# Fitting a minibinder to a copper-binding protein

How does a small helical protein grip a surface that is partly oily and partly charged? This site on the copper-binding protein of *Azospira inquinata* mixes methionines and aromatic rings with lysines, arginines and exposed backbone. A binder must cover nonpolar atoms while compensating polar groups for the water they lose.

Target sequence, possibly a single domain: MSPIPIAGQGTVPAESEAPAIPALIRKVDIAKARVMLTHAPVPSLHMSAMTMYFPVKDPAQLQGLKPGMKVQVVFSEREGRVEVAGIRAEE

Starting binder, 72 residues: MTREELKRALRKIDEMNDDEFVAFLESSAFQEFAEESGYTEEAIEAFRKNPRKYKEILRENFREWIEEKLEE

Predicted structure:
């Protein structure tokens, strides 16, 4: 039995708002599991708009993505590292 | 940057400790990378204020930039 019961909060994600962020794909590198994105600001992570490669948690999500596509991106932060937790094409 | 400067930066990027990483943000190599990447002064200031948040992703982006320059 846990010494600190958690009442009524079993469905709340920790810290995450998990909002999708609009971005434009600049480059896709499936072999290195990363994608270069020009993305809107990410307020939940205090991250400015910028263009960078980001590591992708599940590189299978990069299948079919190509430069020039608009995407919706879910960023996450784990141990101070930003990564793409989810990415999907708009339309 | 010369090709030799790029090669030195590439050899060093994997072995930087925390003090070396802070100094790296002031280096001419990083400044050239930041200019070509179009980072605003606001973004660069954020990198300086929160090095742990940006350290790993900047390291990887800088490595990729160097590797592309060396292929030219």
């Amino acid at each position: 039995m846990s010494p600190i019961p958690i009442a009524g909060q079993g469905t709340v994600p920790a810290e995450s708002e998990a909002p999708a962020i609009p971005a434009l794909i600049r480059k896709v590198d499936i072999a290195k599991a990363r994608v270069m994105l020009t993305h809107a600001p990410v307020p939940s992570l205090h991250m400015s708009a910028m263009t960078m490669y980001f590591p992708v948690k599940d590189p299978a999500q990069l299948q079919g993505l190509k430069p020039g596509m608009k995407v919706q991106v879910v960023f996450s932060e784990r141990e101070g590292r930003v990564e793409v937790a989810g990415i999907r094409a708009e339309e | 940057m010369t090709r030799e400067e790029l090669k030195r930066a590439l050899r060093k990027i994997d072995e930087m400790n925390d003090d070396e990483f802070v100094a790296f943000l002031e280096s001419s190599a990083f400044q050239e990378f930041a200019e070509e990447s179009g980072y605003t002064e606001e973004a660069i200031e954020a990198f300086r204020k929160n090095p742990r948040k940006y350290k790993e992703i900047l390291r990887e982006n800088f490595r990729e930039w160097i590797e592309e320059k060396l292929e030219e």

All structures and binding effects here are computed, not measured. Each step applies swaps to the parent, the best design so far.

Initially, binder Y39, F47, I57, L58 and N61 gather around target M52, while binder E64 and E68 pair with basic side chains.

## Step 1: K53->D + E60->K + E64->Q

Binder K53 hydrogen-bonds to the backbone of target L45, E60 grazes target R34, and E64 forms salt bridges with target K32 and R34. Reversing two charges and neutralizing the third gives a predicted loss. No reliable pose emerges, so disrupted charge pairing is only a plausible explanation.

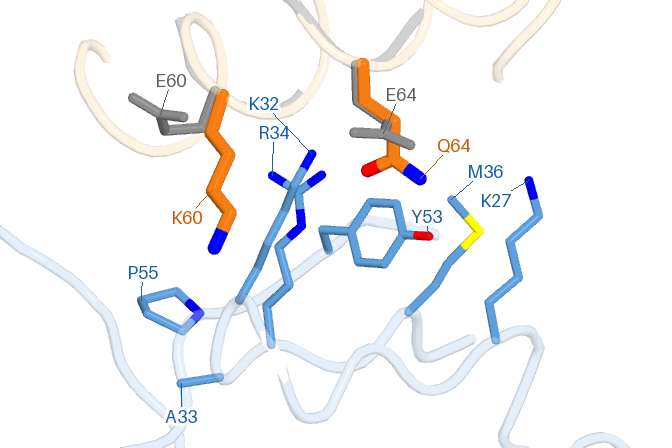
E64->Q and E60->K overlaid on the parent's pose near target K32, R34 and Y53, with old side chains gray, new ones orange and target residues blue. Dashes in these pictures mark polar contacts in a single prediction; the discussion ignores those that don't recur across predictions.

## Step 2: E56->K + L58->Q

In the binder's fifth helix, E56 lightly touches target R81 and L58 rests against target M52. The variant scores below the parent. Its placement is uncertain, but lysine may repel the arginine, and polar glutamine may suit methionine poorly.

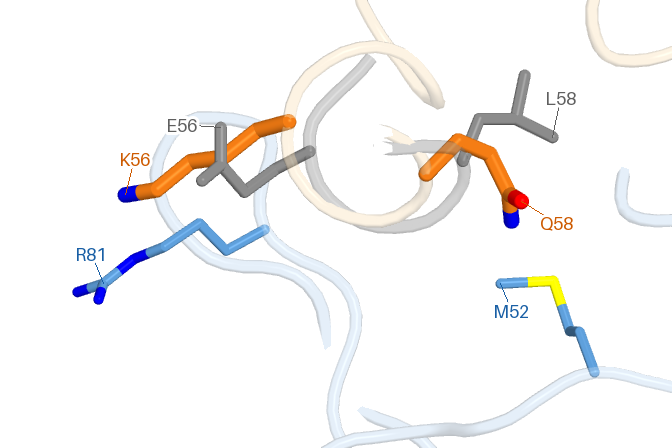
E56->K and L58->Q with target M52 and R81.

## Step 3: A46->E + I57->G + N61->T

Binder A46, in the fourth helix, has no steady partner. I57 lies against target M52 and F54, while N61 contacts target M52 and Y53, bonding to the latter's backbone. The swaps bring a large predicted gain, and this design becomes the parent.

E46 now hydrogen-bonds to both the side chain and backbone of target S48. T61 preserves the backbone bond, while G57 makes little contact. Removing the isoleucine may let the helix settle differently: binder K53 gains a backbone bond to target G80, Y54 reaches target M52, and E60 replaces E64 as the partner of target R34. No single swap can be credited.

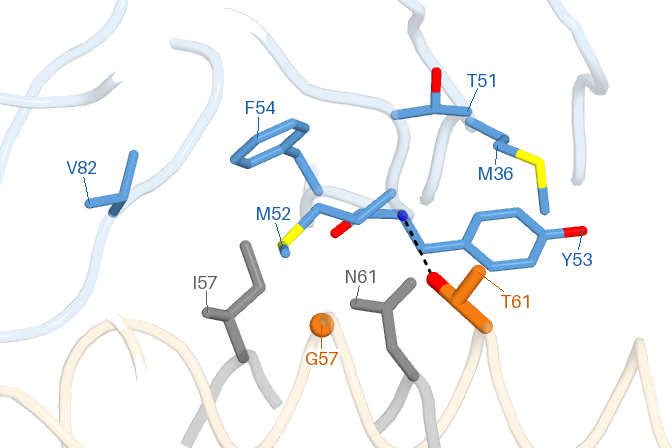
N61->T and I57->G with target M52, Y53 and F54.

## Step 4: G57->E + T61->M

Both swaps enlarge binder residues facing target M52 and Y53, which G57 only brushes and T61 holds by packing and a backbone bond. Predicted binding is much weaker. The binder adopts a different pose, with M61 against target Y53 but lacking the bond, which suggests limited room for long side chains.

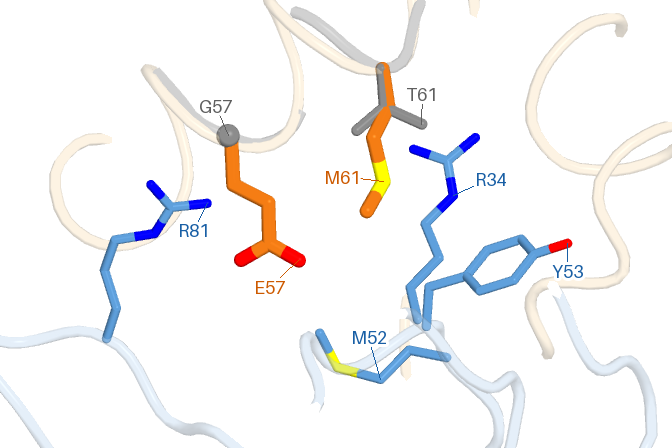
T61->M and G57->E near target M52, Y53 and R81, with the parent overlaid on the variant's pose.

## Step 5: Y39->Q + F47->V + K53->I

Binder Y39 and F47 cover target M50, with F47 also reaching target M52. K53 bonds to the backbone of target L45 and G80. With these replaced, the modelled interaction gets weaker.

Q39 keeps the tyrosine's bond to target T51, but V47 scarcely reaches target M50, and I53 trades its bonds for contact with target M47. Reduced aromatic coverage and lost hydrogen bonds could both contribute.

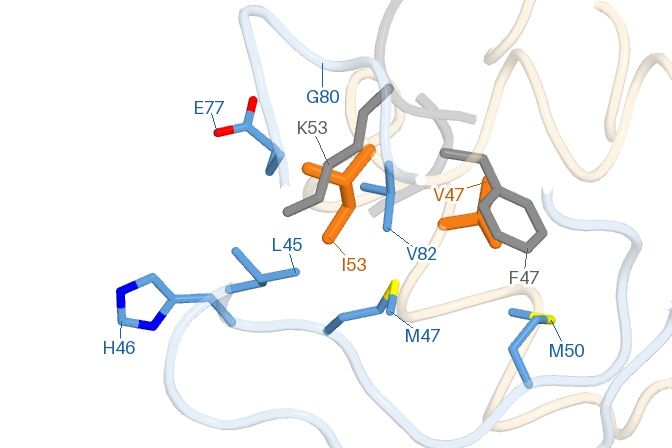
K53->I and F47->V with target L45, M47, M50 and G80.

## Step 6: E42->Q + E64->D

Binder E42 skims target S48, while E64 pairs with target K27 and hydrogen-bonds to target Y53. Predicted affinity is essentially unchanged, and the parent stays. Q42 gains a bond to the serine, and D64 keeps the salt bridge but drops the tyrosine bond. These effects may be small or may cancel.

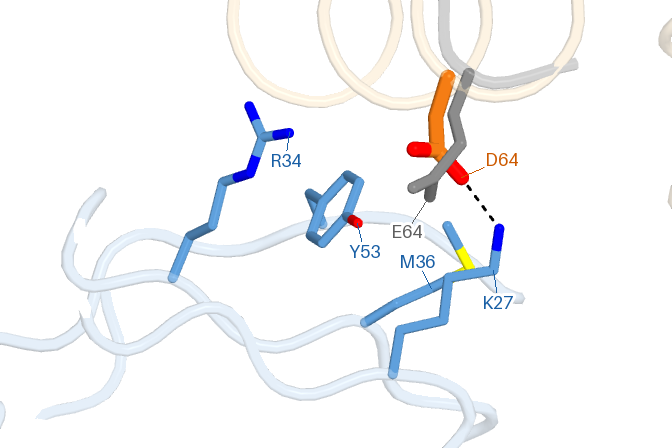
E64->D with target K27 and Y53.

## Step 7: E46->D + T61->L

These swaps shorten binder E46, which bonds to target S48, and remove the hydroxyl of T61, which bonds to the backbone of target Y53. A large predicted loss follows. D46 only grazes the target loop, and L61 touches target M36, M52 and Y53 without bonding. Extra nonpolar contact apparently cannot replace the polar anchors.

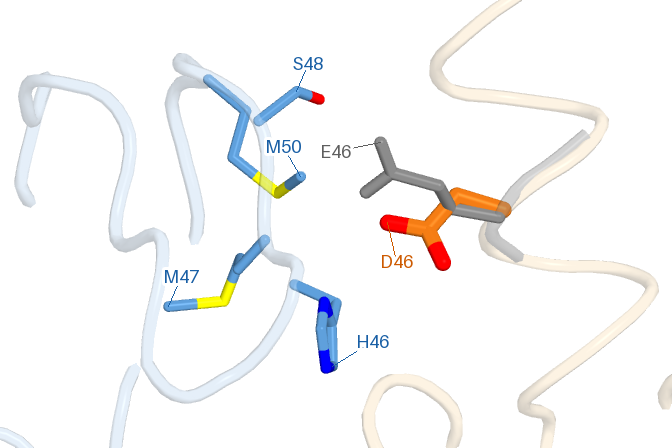
E46->D with target H46, M47, S48 and M50.

## Step 8: E42->D + E46->N + Y54->R

Binder E42 brushes target S48, E46 bonds to it, and Y54 nestles among target M47, M50 and M52. This variant scores far below the parent.

D42 loses contact, N46 bonds to the backbone of target H46 instead, and binder F47 leaves target M52. R54 bonds to the backbone of target S48 but still lies among the methionines, where burying a charge is probably costly.

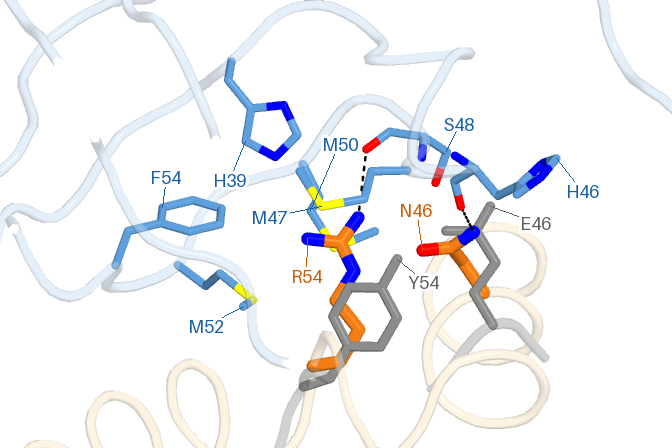
Y54->R and E46->N with target H46, M47, S48, M50 and M52.

## Step 9: E42->N + F47->I + E60->R

In the parent, E42 lies near target S48, F47 covers target M50 and M52, and E60 pairs with target R34. Predicted affinity is much lower after the swaps.

The pose shifts. N42 gains hydrogen bonds, but binder E46 loses its bonds to target S48, I47 retains only target M52, and R60 sits near the positive target R34. Repulsion and altered packing may together displace the binder.

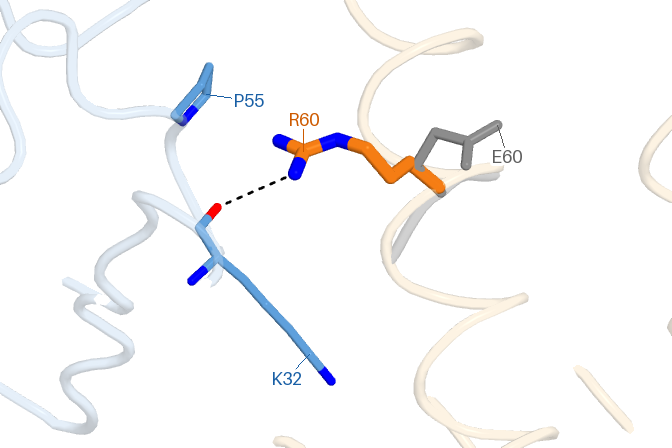
E60->R near target K32 and P55, with the parent overlaid on the variant's pose.

## Step 10: T40->S + E46->A + E67->R

Binder T40 and E67 have no lasting contacts, whereas E46 grips target S48. The modelled interaction gets much weaker. Neither S40 nor A46 engages the target, R67 approaches target K32 and R34, and binder K53 loses its bond to target G80. Missing bonds and like-charge repulsion are both likely costs.

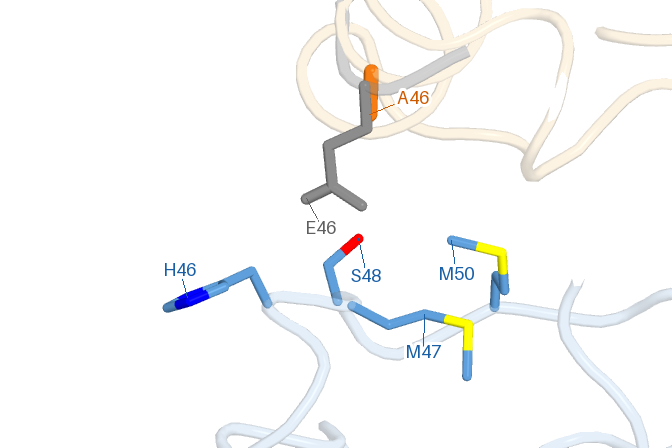
E46->A with target H46, M47, S48 and M50.

## Step 11: E46->Q + K53->E + E56->Q

Binder E46 bonds to target S48, K53 bonds to target L45 and G80, and E56 grazes target R81. Together the swaps produce a large predicted loss.

Q46 still bonds to the serine, and Q56 rests on the arginine. E53, however, loses the lysine's contacts and sits near the negative target E77. That makes it the leading suspect, although its effect is not isolated.

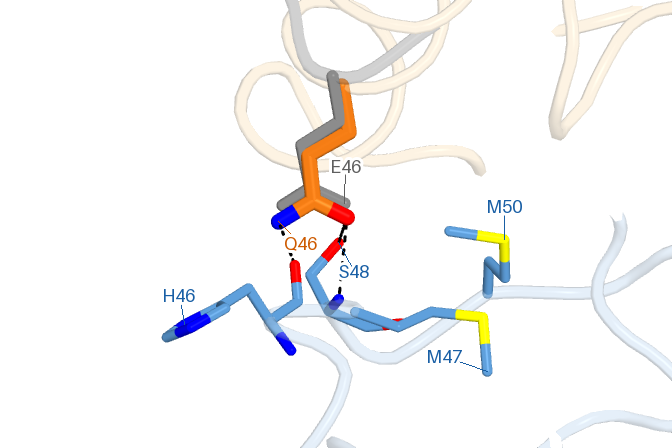
E46->Q with target H46, M47 and S48.

## Step 12: L58->F + E60->P

Binder L58 contacts target M52, and E60 lies against target R34 and Y53, forming a salt bridge with the former. The variant scores about level with the parent, which is retained.

P60 keeps the packing, F58 only skims the methionine, and binder E42 and E56 gain contacts. The salt bridge thus seems dispensable here. Proline usually strains a helix, and the contacts do not fully explain this tolerance.

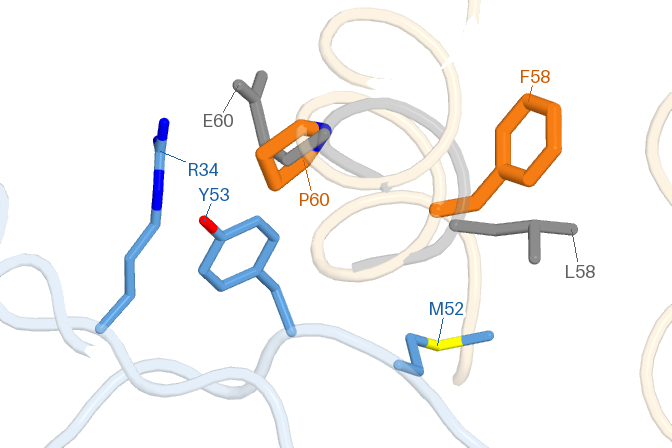
E60->P and L58->F with target R34, M52 and Y53.

## Step 13: Y39->E + E56->M + E60->Y

Binder Y39 covers target M50 and bonds to the backbone of target T51. E56 borders target R81, and E60 pairs with target R34. Predicted binding is far weaker with the replacements. A carboxylate beside methionine may be unfavorable, but without a dependable pose the cause remains open.

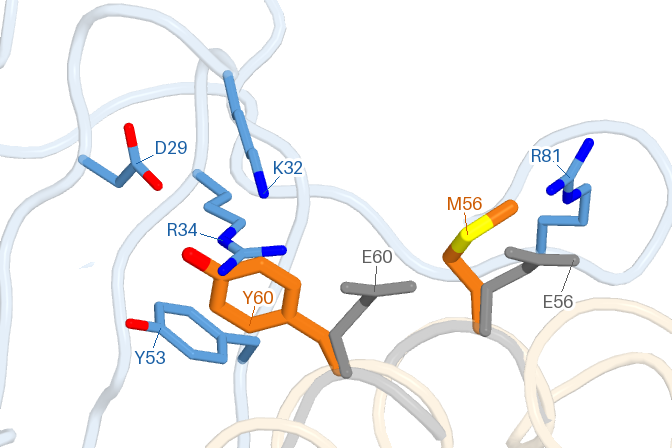
E60->Y and E56->M overlaid on the parent's pose near target R34, Y53 and R81.

## Step 14: Y39->L + E60->R

Leucine replaces the binder tyrosine that engages target M50 and T51, and arginine replaces the glutamate paired with target R34. The result scores far below the parent. L39 retains only a faint contact with target T51, while R60 keeps its packing but confronts a like charge. Since proline is tolerated there, repulsion and the missing tyrosine are likelier causes than the lost salt bridge.

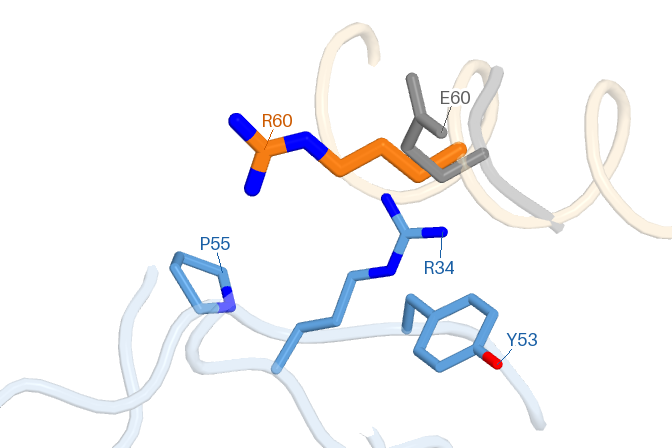
E60->R with target R34, Y53 and P55.

## Step 15: E46->G + E56->S

Two binder glutamates shrink: E46, bonded to target S48, and E56, just touching target R81. Predicted affinity is lower. Neither replacement holds a steady contact. Losing the serine bonds probably matters, and glycine may also loosen the fourth helix.

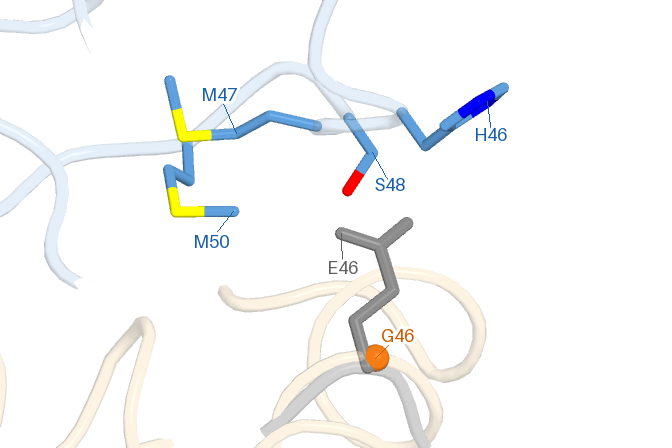
E46->G with target H46, M47, S48 and M50.

## Step 16: F47->V + R52->Q

Binder F47 sits on target M50 and M52, while R52 bonds to the backbone of target E79 and leans on target G80. The pair of swaps gives a predicted loss. V47 falls out of contact, Q52 hardly reaches the loop, and binder K53 loses its bond to target G80. Both replacements appear too short.

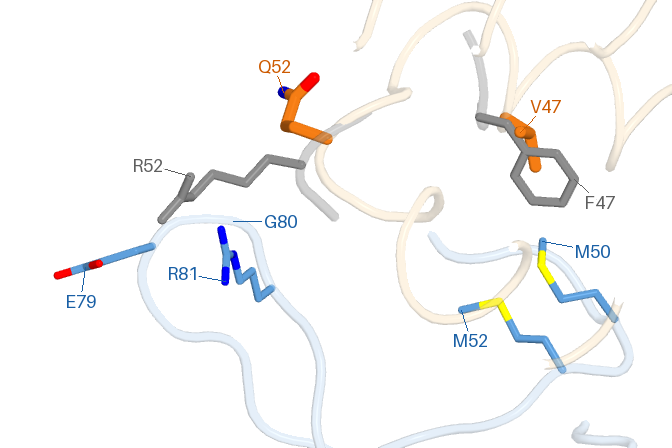
R52->Q and F47->V with target M50, M52, E79 and G80.

## Step 17: K55->M + E56->Y

Binder K55 has no regular partner, and E56 makes only glancing contact with target R81. Predicted binding is stronger, and the variant becomes the parent.

Y56 packs against target Y53, F54 and P55, and binder R52 gains contact with target R81. An aromatic ring suits this patch of rings and probably explains the gain. M55 makes no steady contact, though an indirect contribution is possible.

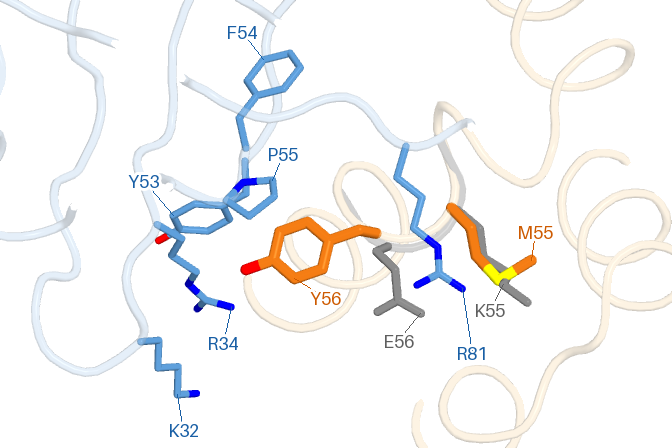
E56->Y and K55->M with target Y53, F54, P55 and R81.

## Step 18: K53->V + L58->W

Binder K53 bonds to target L45 and G80 and touches target V82, while L58 meets target M52. The modelled interaction becomes far weaker.

V53 loses the bond to target L45 but keeps the other contacts. W58 only brushes target M52, and binder T61 loses contact with that methionine. The missing amine and an oversized ring may share responsibility.

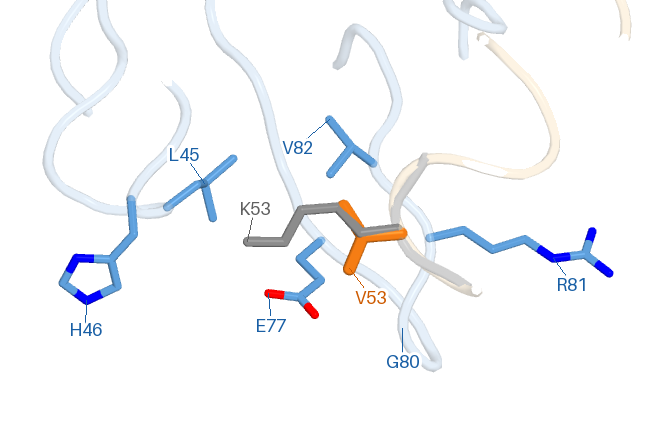
K53->V with target L45, G80 and V82.

## The resulting design

The best design comes from step 17 and carries A46->E + K55->M + E56->Y + I57->G + N61->T. It scores far above the start, with a confidently predicted interface.

Final sequence: MTREELKRALRKIDEMNDDEFVAFLESSAFQEFAEESGYTEEAIEEFRKNPRKYMYGLRETFREWIEEKLEE

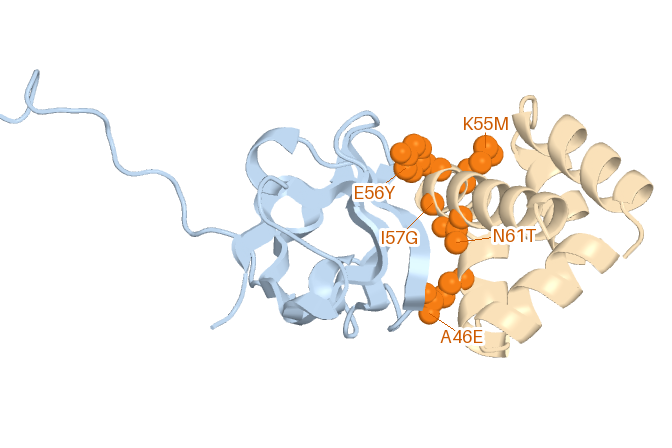
The final complex, with the target pale blue, the binder pale orange and side chains that differ from the start as orange spheres.

## What this target wants

The predictions favor aromatic coverage of the nonpolar surface: binder Y39, F47 and Y54 over the patch formed by target M47, M50 and M52, and binder Y56 against target Y53, F54 and P55. Beside the central strand, they favor compact binder residues, G57 and T61, with leucine or phenylalanine at 58.

Around this core, they favor side chains that reach target backbone: binder E46 to target S48, R52 to target E79, K53 to target L45, and T61 to target Y53. Acidic binder residues at 64 and 68 complement target K27, whereas the salt bridge from position 60 appears optional.

Because the swaps come in groups, each preference is an inference. On that basis, the predictions argue against positive charge at binder positions 54, 60 and 67, replacing the lysine at 53, shortening 46 or 47, and adding substantial bulk at 57, 58 or 61.